Engineer: The target is a DUF6966 domain-containing protein from Flavobacteriaceae.

Target sequence: MKQILQDILEILKTVGERQWIPVFENFILGMEISKSKELKKNIRMIYGGVGSFNDLVLYQNGQLCHKENTMLDELRRKLFKRITE

Starting binder sequence: MTIQATLEEFIFRLSNARSSREIEEANRWLEEALSSATWEEIEAALSRLSRDQKESLIDLFRRAERQARKEGREYSLGPIAANLYFAALRALQ

Predicted complex (target, then binder):
Amino acid sequence: MKQILQDILEILKTVGERQWIPVFENFILGMEISKSKELKKNIRMIYGGVGSFNDLVLYQNGQLCHKENTMLDELRRKLFKRITE
Amino acid sequence: MTIQATLEEFIFRLSNARSSREIEEANRWLEEALSSATWEEIEAALSRLSRDQKESLIDLFRRAERQARKEGREYSLGPIAANLYFAALRALQ
Repeated sequence: MKQILQDILEILKTVGERQWIPVFENFILGMEISKSKELKKNIRMIYGGVGSFNDLVLYQNGQLCHKENTMLDELRRKLFKRITE
Repeated sequence: MTIQATLEEFIFRLSNARSSREIEEANRWLEEALSSATWEEIEAALSRLSRDQKESLIDLFRRAERQARKEGREYSLGPIAANLYFAALRALQ
């Protein structure tokens, strides 16, 4: 789970998705200090509909980031599997 | 309006929300109101809230999630609301 969170964070930093970066920095910190159950519950709160992490589409300088969005789609699915196991 | 005042207004709006739709409206308002603020600025404003205000914020987010589930709706947080909730949790740890 930690590697998935780190991979997501690196994508967010690469494209400059400023608002989501601190959310994932917080999750990675939570891997160090929080109970696994509590962390998974908190991560589930960003999976949803409009405006959630699940609805995030990556742009850089107004242009769609095709490669990064494809990578993010895979990582989102992997993360969801890990927090629902 | 200051960032601190915006956080206090968010607590007020969320406390008065009666439905999942009103909760979504409050969350959306927060994301728009703070869209130009850095997380560092938002975190500083959060630190100036009282312990009671931070506890209220946590309770209101949890109540909002329960209300959405009661209505059979997805509960979703944008990045500012999510980070605010998690920072409040850390502050009271």

Analyst: Every structure and binding outcome here is a prediction from a modelled interface, not a measurement.

Engineer: What does L77F do to the binder?

Analyst: It underperforms the starting design in silico. Like Leu77, Phe77 sits in a loop, packs against the target's Met45 and shares a backbone hydrogen bond with it. The ring adds no new partner, and the contacts don't explain the decline.

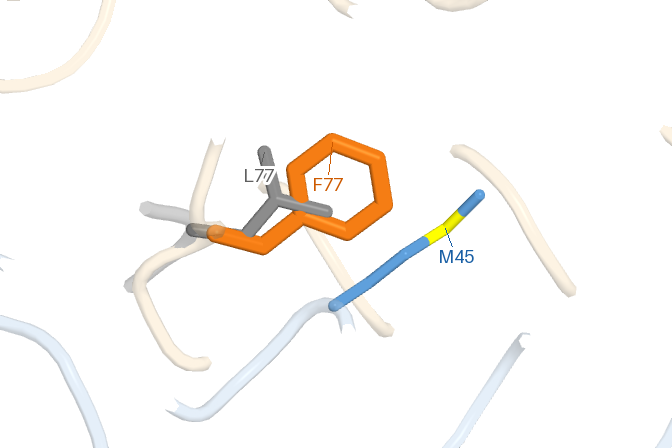
L77F beside target Met45, with the old side chain gray, the new one orange and target residues blue. Only one of the repeated predictions is pictured each time, with dashes for its possible hydrogen bonds; a bond that most other predictions lack is treated as absent in the text.

Engineer: What about F86Y with L89I, both in helix 5?

Analyst: The modelled interaction gets much weaker. Binder Phe86 packs against target Asn26, Phe27 and Asn42, whereas Tyr86 loses Phe27. Position 89 only grazes Asn42 either way, and binder Asn83 gains a hydrogen bond to Asn26. The added hydroxyl may disturb the aromatic packing, though neither substitution is isolated.

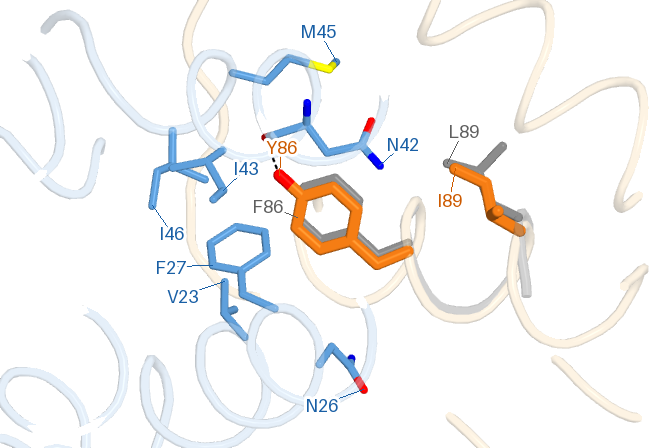
F86Y and L89I, with target residues including Asn26, Phe27 and Asn42.

Engineer: And A68H, S76V, L89Q and R90N together?

Analyst: This variant outperforms the start in silico and becomes the working design. In the binder's loop, Val76 keeps serine's contact with target Gly48 and adds Ser52. Gln89's amide hydrogen-bonds to Asn42, which leucine's side chain cannot do. Asn90 retains arginine's hydrogen bond to Asn26, also bonds to its backbone, and packs against Leu29 and Ile33.

His68, like alanine, has no lasting target contact. Elsewhere, binder Glu65 gains a salt bridge to Lys41 and packing on Met45, while binder Ala82 meets Val23. No single substitution can take the credit.

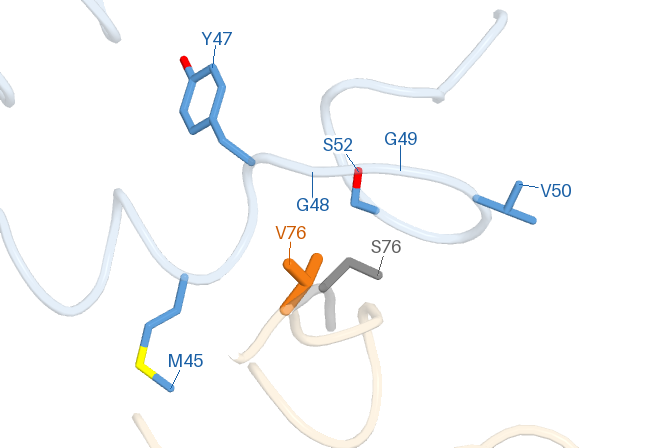
S76V, with target residues including Gly48 and Ser52.

Engineer: What happens on adding E40R and A87S?

Analyst: The modelled interaction gets stronger, so both join the working design. In helix 5, Ala87 only brushes target Asn26, but Ser87 hydrogen-bonds to it, and neighbouring Phe86 gains packing there. In helix 3, Arg40 gives up glutamate's faint touch on target Arg18. A small hydroxyl meeting an amide plausibly helps, but the changes come as a pair.

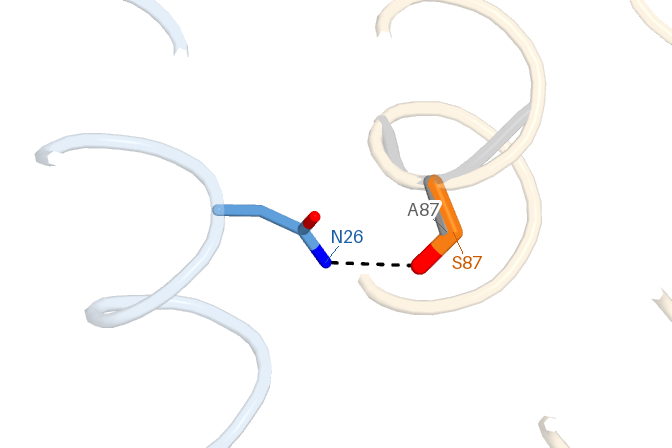
A87S beside target Asn26.

Engineer: How do E65D and N90Q fare?

Analyst: They underperform the working design in silico. In helix 4, the shorter Asp65 keeps the salt bridge to target Lys41 but loses Met45. The longer Gln90 keeps only the bond to Asn26's backbone. Binder Phe86 also loses Asn26 and Gln93 loses Ile33, although Val76 gains packing on Tyr47 and Ser52. Side-chain length seems to matter even with the chemistry preserved.

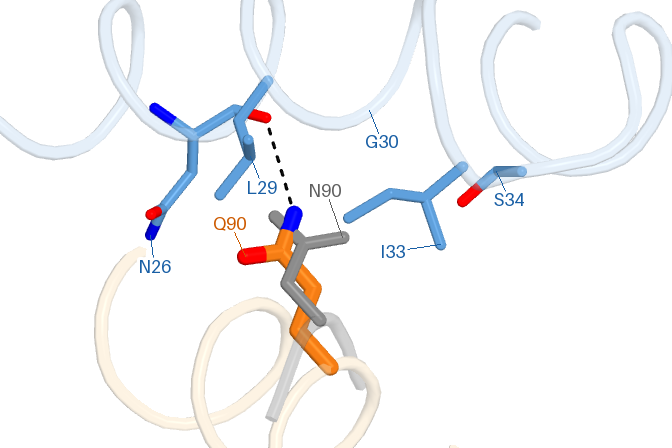
N90Q, with target residues including Asn26, Leu29 and Ile33.

Engineer: What does Y75S do?

Analyst: It makes the modelled interaction far weaker. This binder loop position still touches target Met45, but serine offers much less surface than a ring. Farther away, binder Phe86 loses Asn26 and Asn90 loses its bond to that residue's backbone. I infer that Tyr75 helps seat the wider interface.

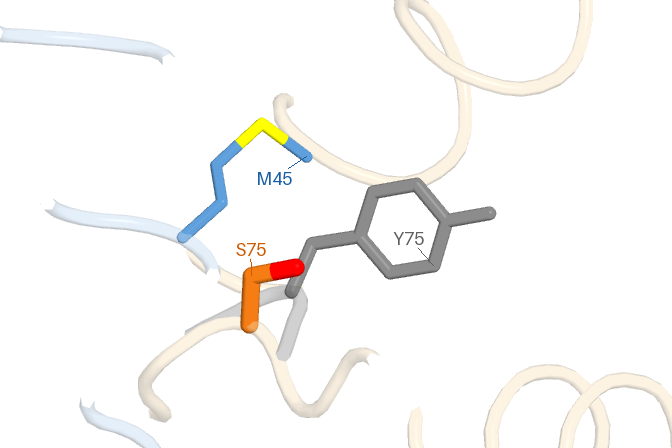
Y75S beside target Met45.

Engineer: And P79L with N90Y?

Analyst: The pair underperforms by a wide margin in silico. In helix 5, Leu79 packs against target Gln19 and Trp20 as proline does. Tyr90 lies against Asn26, Gly30 and Ile33 without asparagine's hydrogen bonds. Binder Tyr75, Ala82 and Asn83 lose their packing on Met45, Val23 and Pro22, respectively. Binder Glu65 gains packing on Lys41, but Arg69 brings a like charge near that lysine. The added bulk may shift the helix.

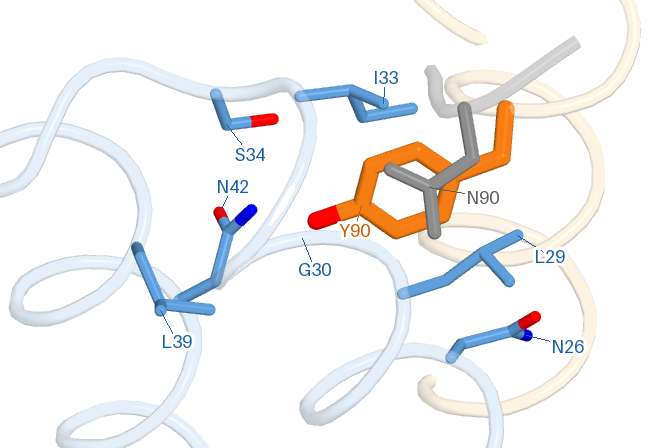
N90Y, with target residues including Asn26, Gly30 and Ile33.

Engineer: What about W39F, P79S, F86Y and N90E?

Analyst: In silico, this variant falls far below the working design, and no reliable bound arrangement emerges. It alters binder contacts with target Pro22, with Gln19 and Trp20, with the patch around Phe27, and with Asn26 all at once. I cannot say which change matters most.

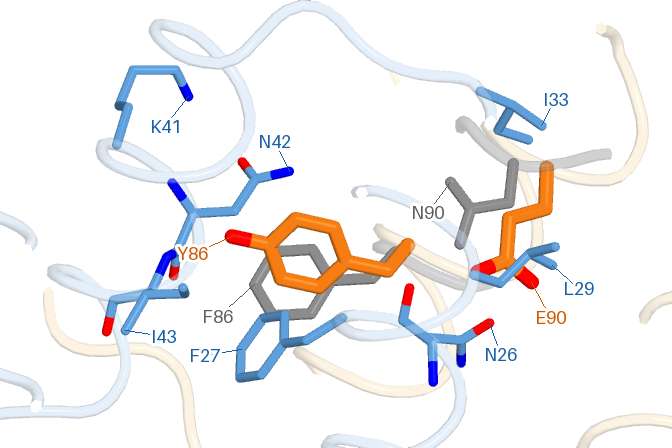
F86Y and N90E near target Asn26, Phe27 and Ile33, with the variant laid onto the earlier design's pose.

Engineer: How about R62Y and I80V?

Analyst: The modelled interaction is essentially unchanged, and the working design stays. In helix 4, Tyr62 trades arginine's salt bridge to target Glu38 for a glancing touch. Val80 skims Gln19, as isoleucine does. Meanwhile, target Lys41 gains packing from binder Glu65 and a hydrogen bond from Tyr85. These may offset the lost bridge, or the bridge may contribute little.

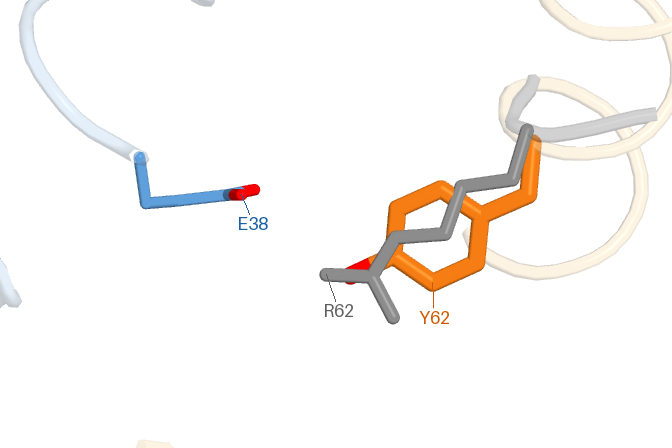
R62Y beside target Glu38.

Engineer: What comes of E43W with P79G?

Analyst: The modelled interaction weakens. In helix 3, Trp43 reaches target Pro22, where glutamate has no stable contact, but Gly79 only skims Gln19, Trp20 and Val23. Binder Ser35 gains a backbone hydrogen bond to Arg18, Ile80 packs on Gln19, and Asn83 loses a hydrogen bond to Asn26. Losing proline's compact ring may outweigh the gains.

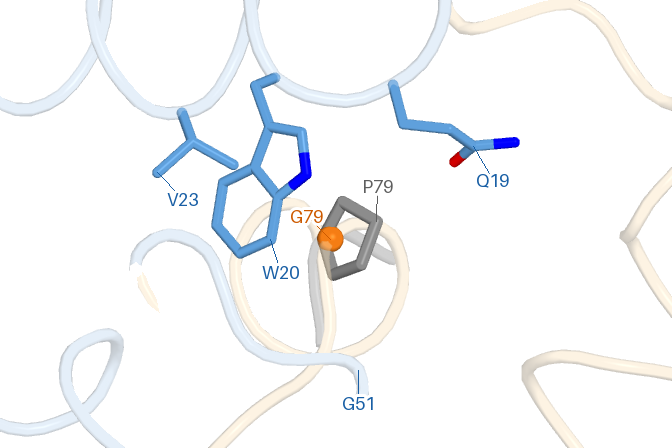
P79G, with target residues including Gln19, Trp20 and Val23.

Engineer: And E65F, Y75L, L77Y and Y85F?

Analyst: Together they underperform heavily in silico. All these binder positions originally contact target Met45. Phe65, Tyr77 and Phe85 still do, but the salt bridge to Lys41 and the backbone bond to Met45 disappear, and Leu75 merely brushes Gly48. Binder Val76, Ala82 and Phe86 also lose contacts, despite new ones with the target's Ile46 and Gly49. Hydrophobic packing here apparently doesn't replace the polar links.

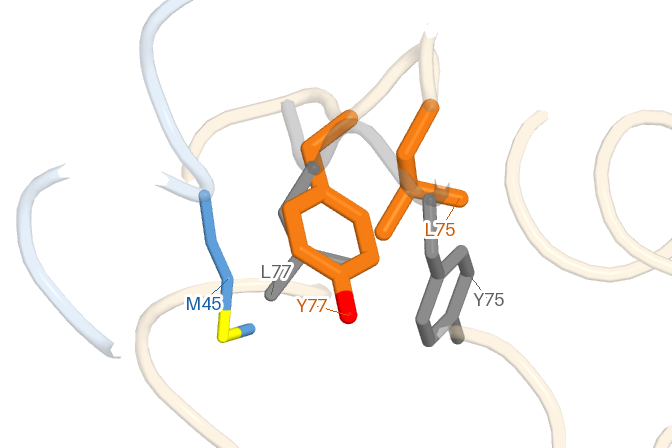
L77Y and Y75L around target Met45.

Engineer: What do L77M and Q93A do?

Analyst: The modelled interaction becomes much weaker. Binder Met77 packs on target Met45 but lacks the backbone hydrogen bond, while terminal Ala93 still touches Ile33. Leucine's shape may suit this loop best. The lost bond cannot be the whole story at this position, since Phe77 keeps it and also underperforms.

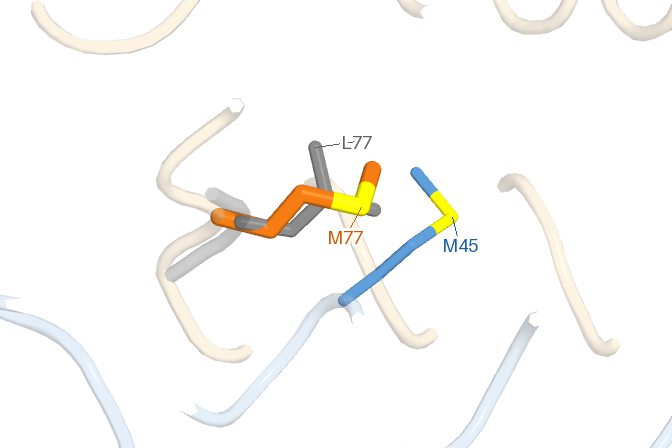
L77M beside target Met45.

Engineer: And P79A alone?

Analyst: It underperforms in silico. Binder Ala79 still packs against target Gln19 and Trp20, so the contacts don't account for it. Proline's ring may fit the tryptophan better or stiffen the backbone, consistent with the leucine, serine and glycine variants also falling behind.

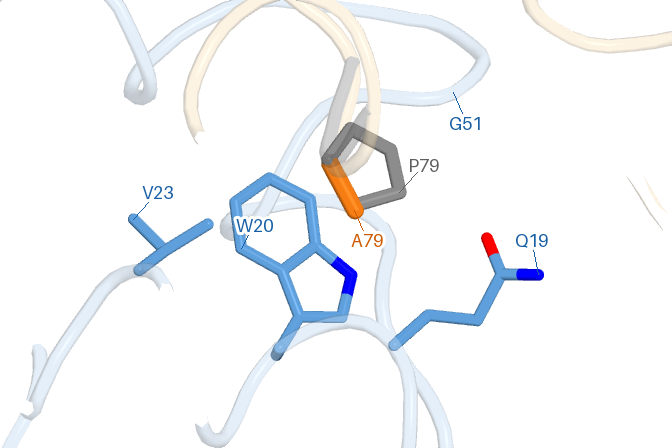
P79A, with target residues including Gln19 and Trp20.

Engineer: What about Y75D, S87T, Q89T and Q93Y?

Analyst: This set greatly weakens the modelled interaction. On the binder, Asp75 still touches target Met45 and Thr87 still bonds to Asn26. However, the shorter Thr89 loses Asn42, and Tyr93 leaves Ile33 to graze Lys35. Binder Ala82 loses Val23, and Asn90 loses Ile33 and Asn26's backbone. Removing Tyr75 is costly by itself, so the other changes are hard to judge.

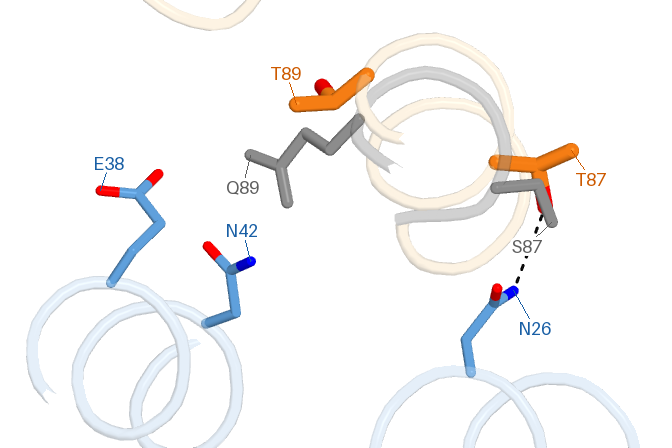
S87T and Q89T, with target Asn26, Glu38 and Asn42.

Engineer: How do S35N, E65L, A82Q and N90I compare?

Analyst: They trail the working design by a long way in silico. Binder Leu65 loses target Lys41 and Met45, and Ile90 keeps only Ile33. Asn35, in a loop, turns a light touch on Gln19 into a backbone hydrogen bond. Gln82 leaves Val23 for Phe27, Ile46 and the backbone of Asn42, while binder Phe86 shifts from Val23 toward Gly30 and Leu39. The new contacts seem not to repay those lost.

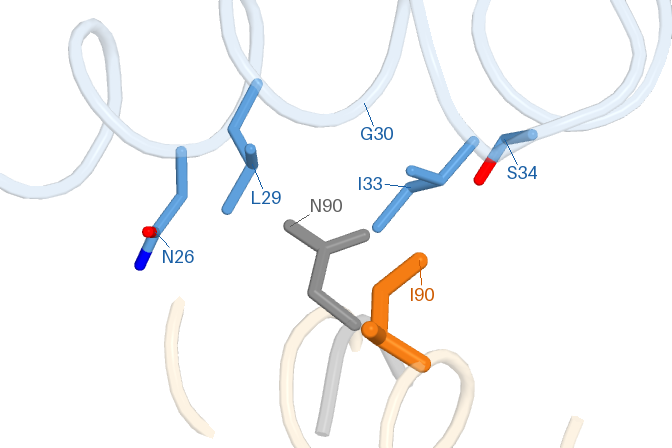
N90I, with target residues including Asn26, Leu29 and Ile33.

Engineer: And E43T, Y75Q, L77M and F86H?

Analyst: The variant severely underperforms in silico, with no dependable placement on the target. Binder Glu43 has no firm contact to lose, but the other substitutions alter the packing on target Met45 and put a polar ring where Phe86 meets Val23 and Phe27. Disturbing both patches may be too much.

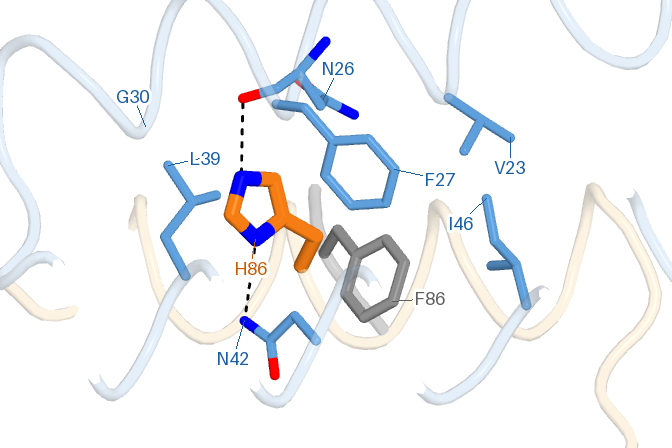
F86H, with target residues including Val23, Phe27 and Asn42.

Engineer: What does F86W do alone?

Analyst: The modelled interaction gets far weaker. Binder Phe86 contacts target Val23, Asn26, Phe27 and Asn42, but Trp86 retains only Asn42. Nearby, binder Ala82 loses Val23, and Asn90 loses Leu29 and Asn26's backbone. Together with the tyrosine and histidine variants, this suggests a site suited to a plain phenyl ring.

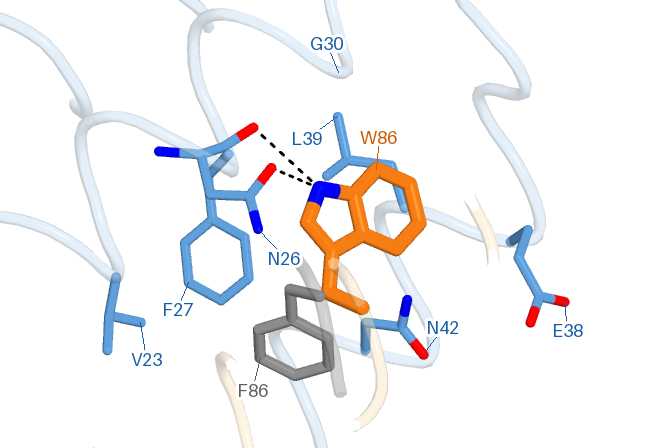
F86W, with target residues including Val23, Asn26, Phe27 and Asn42.

Engineer: And W39A?

Analyst: It outperforms the working design in silico and replaces it. In helix 3, Ala39 still packs on target Pro22. Binder Ala37 gains a backbone hydrogen bond to Gln19, and Ile80 packs against that residue. Less favorably, binder Asn83 loses its bond to Asn26, and Glu43 approaches the like charge of target Glu25. Removing the bulky ring may let this edge settle closer.

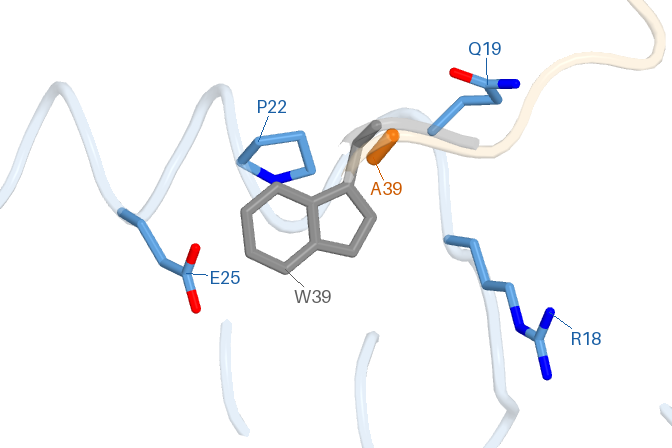
W39A, with target Arg18, Gln19, Pro22 and Glu25.

Engineer: Which design is best overall?

Analyst: The one carrying W39A, E40R, A68H, S76V, A87S, L89Q and R90N. It far outperforms the start in silico, with a confidently predicted interface.

Final binder sequence: MTIQATLEEFIFRLSNARSSREIEEANRWLEEALSSATAREIEAALSRLSRDQKESLIDLFRRAERQHRKEGREYVLGPIAANLYFSAQNALQ

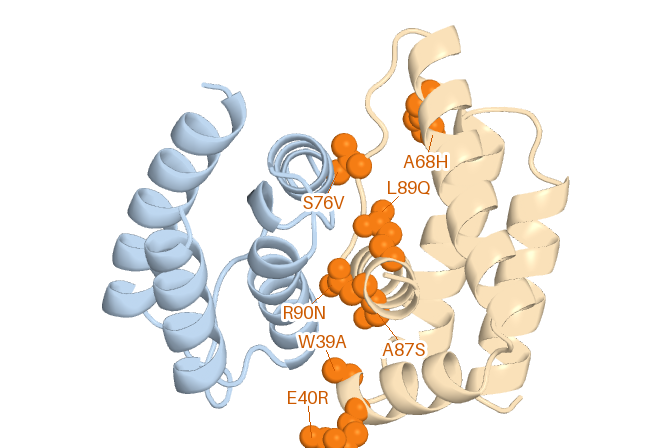
The whole final complex, with the target pale blue, the binder pale orange and side chains that differ from the start as orange spheres.

Engineer: What does this target want from a binder?

Analyst: The predictions favor close-fitting packing supported by hydrogen bonds. Single substitutions give the clearest evidence: binder Phe86 against target Val23 and Phe27, Tyr75 and Leu77 against Met45, Pro79 against Gln19 and Trp20, and a small Ala39 at Pro22.

Combined substitutions suggest short polar side chains, binder Ser87 and Asn90, for target Asn26, and the longer Gln89 for Asn42. They also favor binder Glu65, which reaches both Lys41 and Met45, while Val76 covers Gly48. Binder positions 62 and 80 appear more tolerant.

The predictions argue against enlarging Phe86 or making it polar, shrinking Tyr75, replacing Leu77 or Pro79, and trading the polar links at binder positions 65 and 90 for hydrophobic bulk.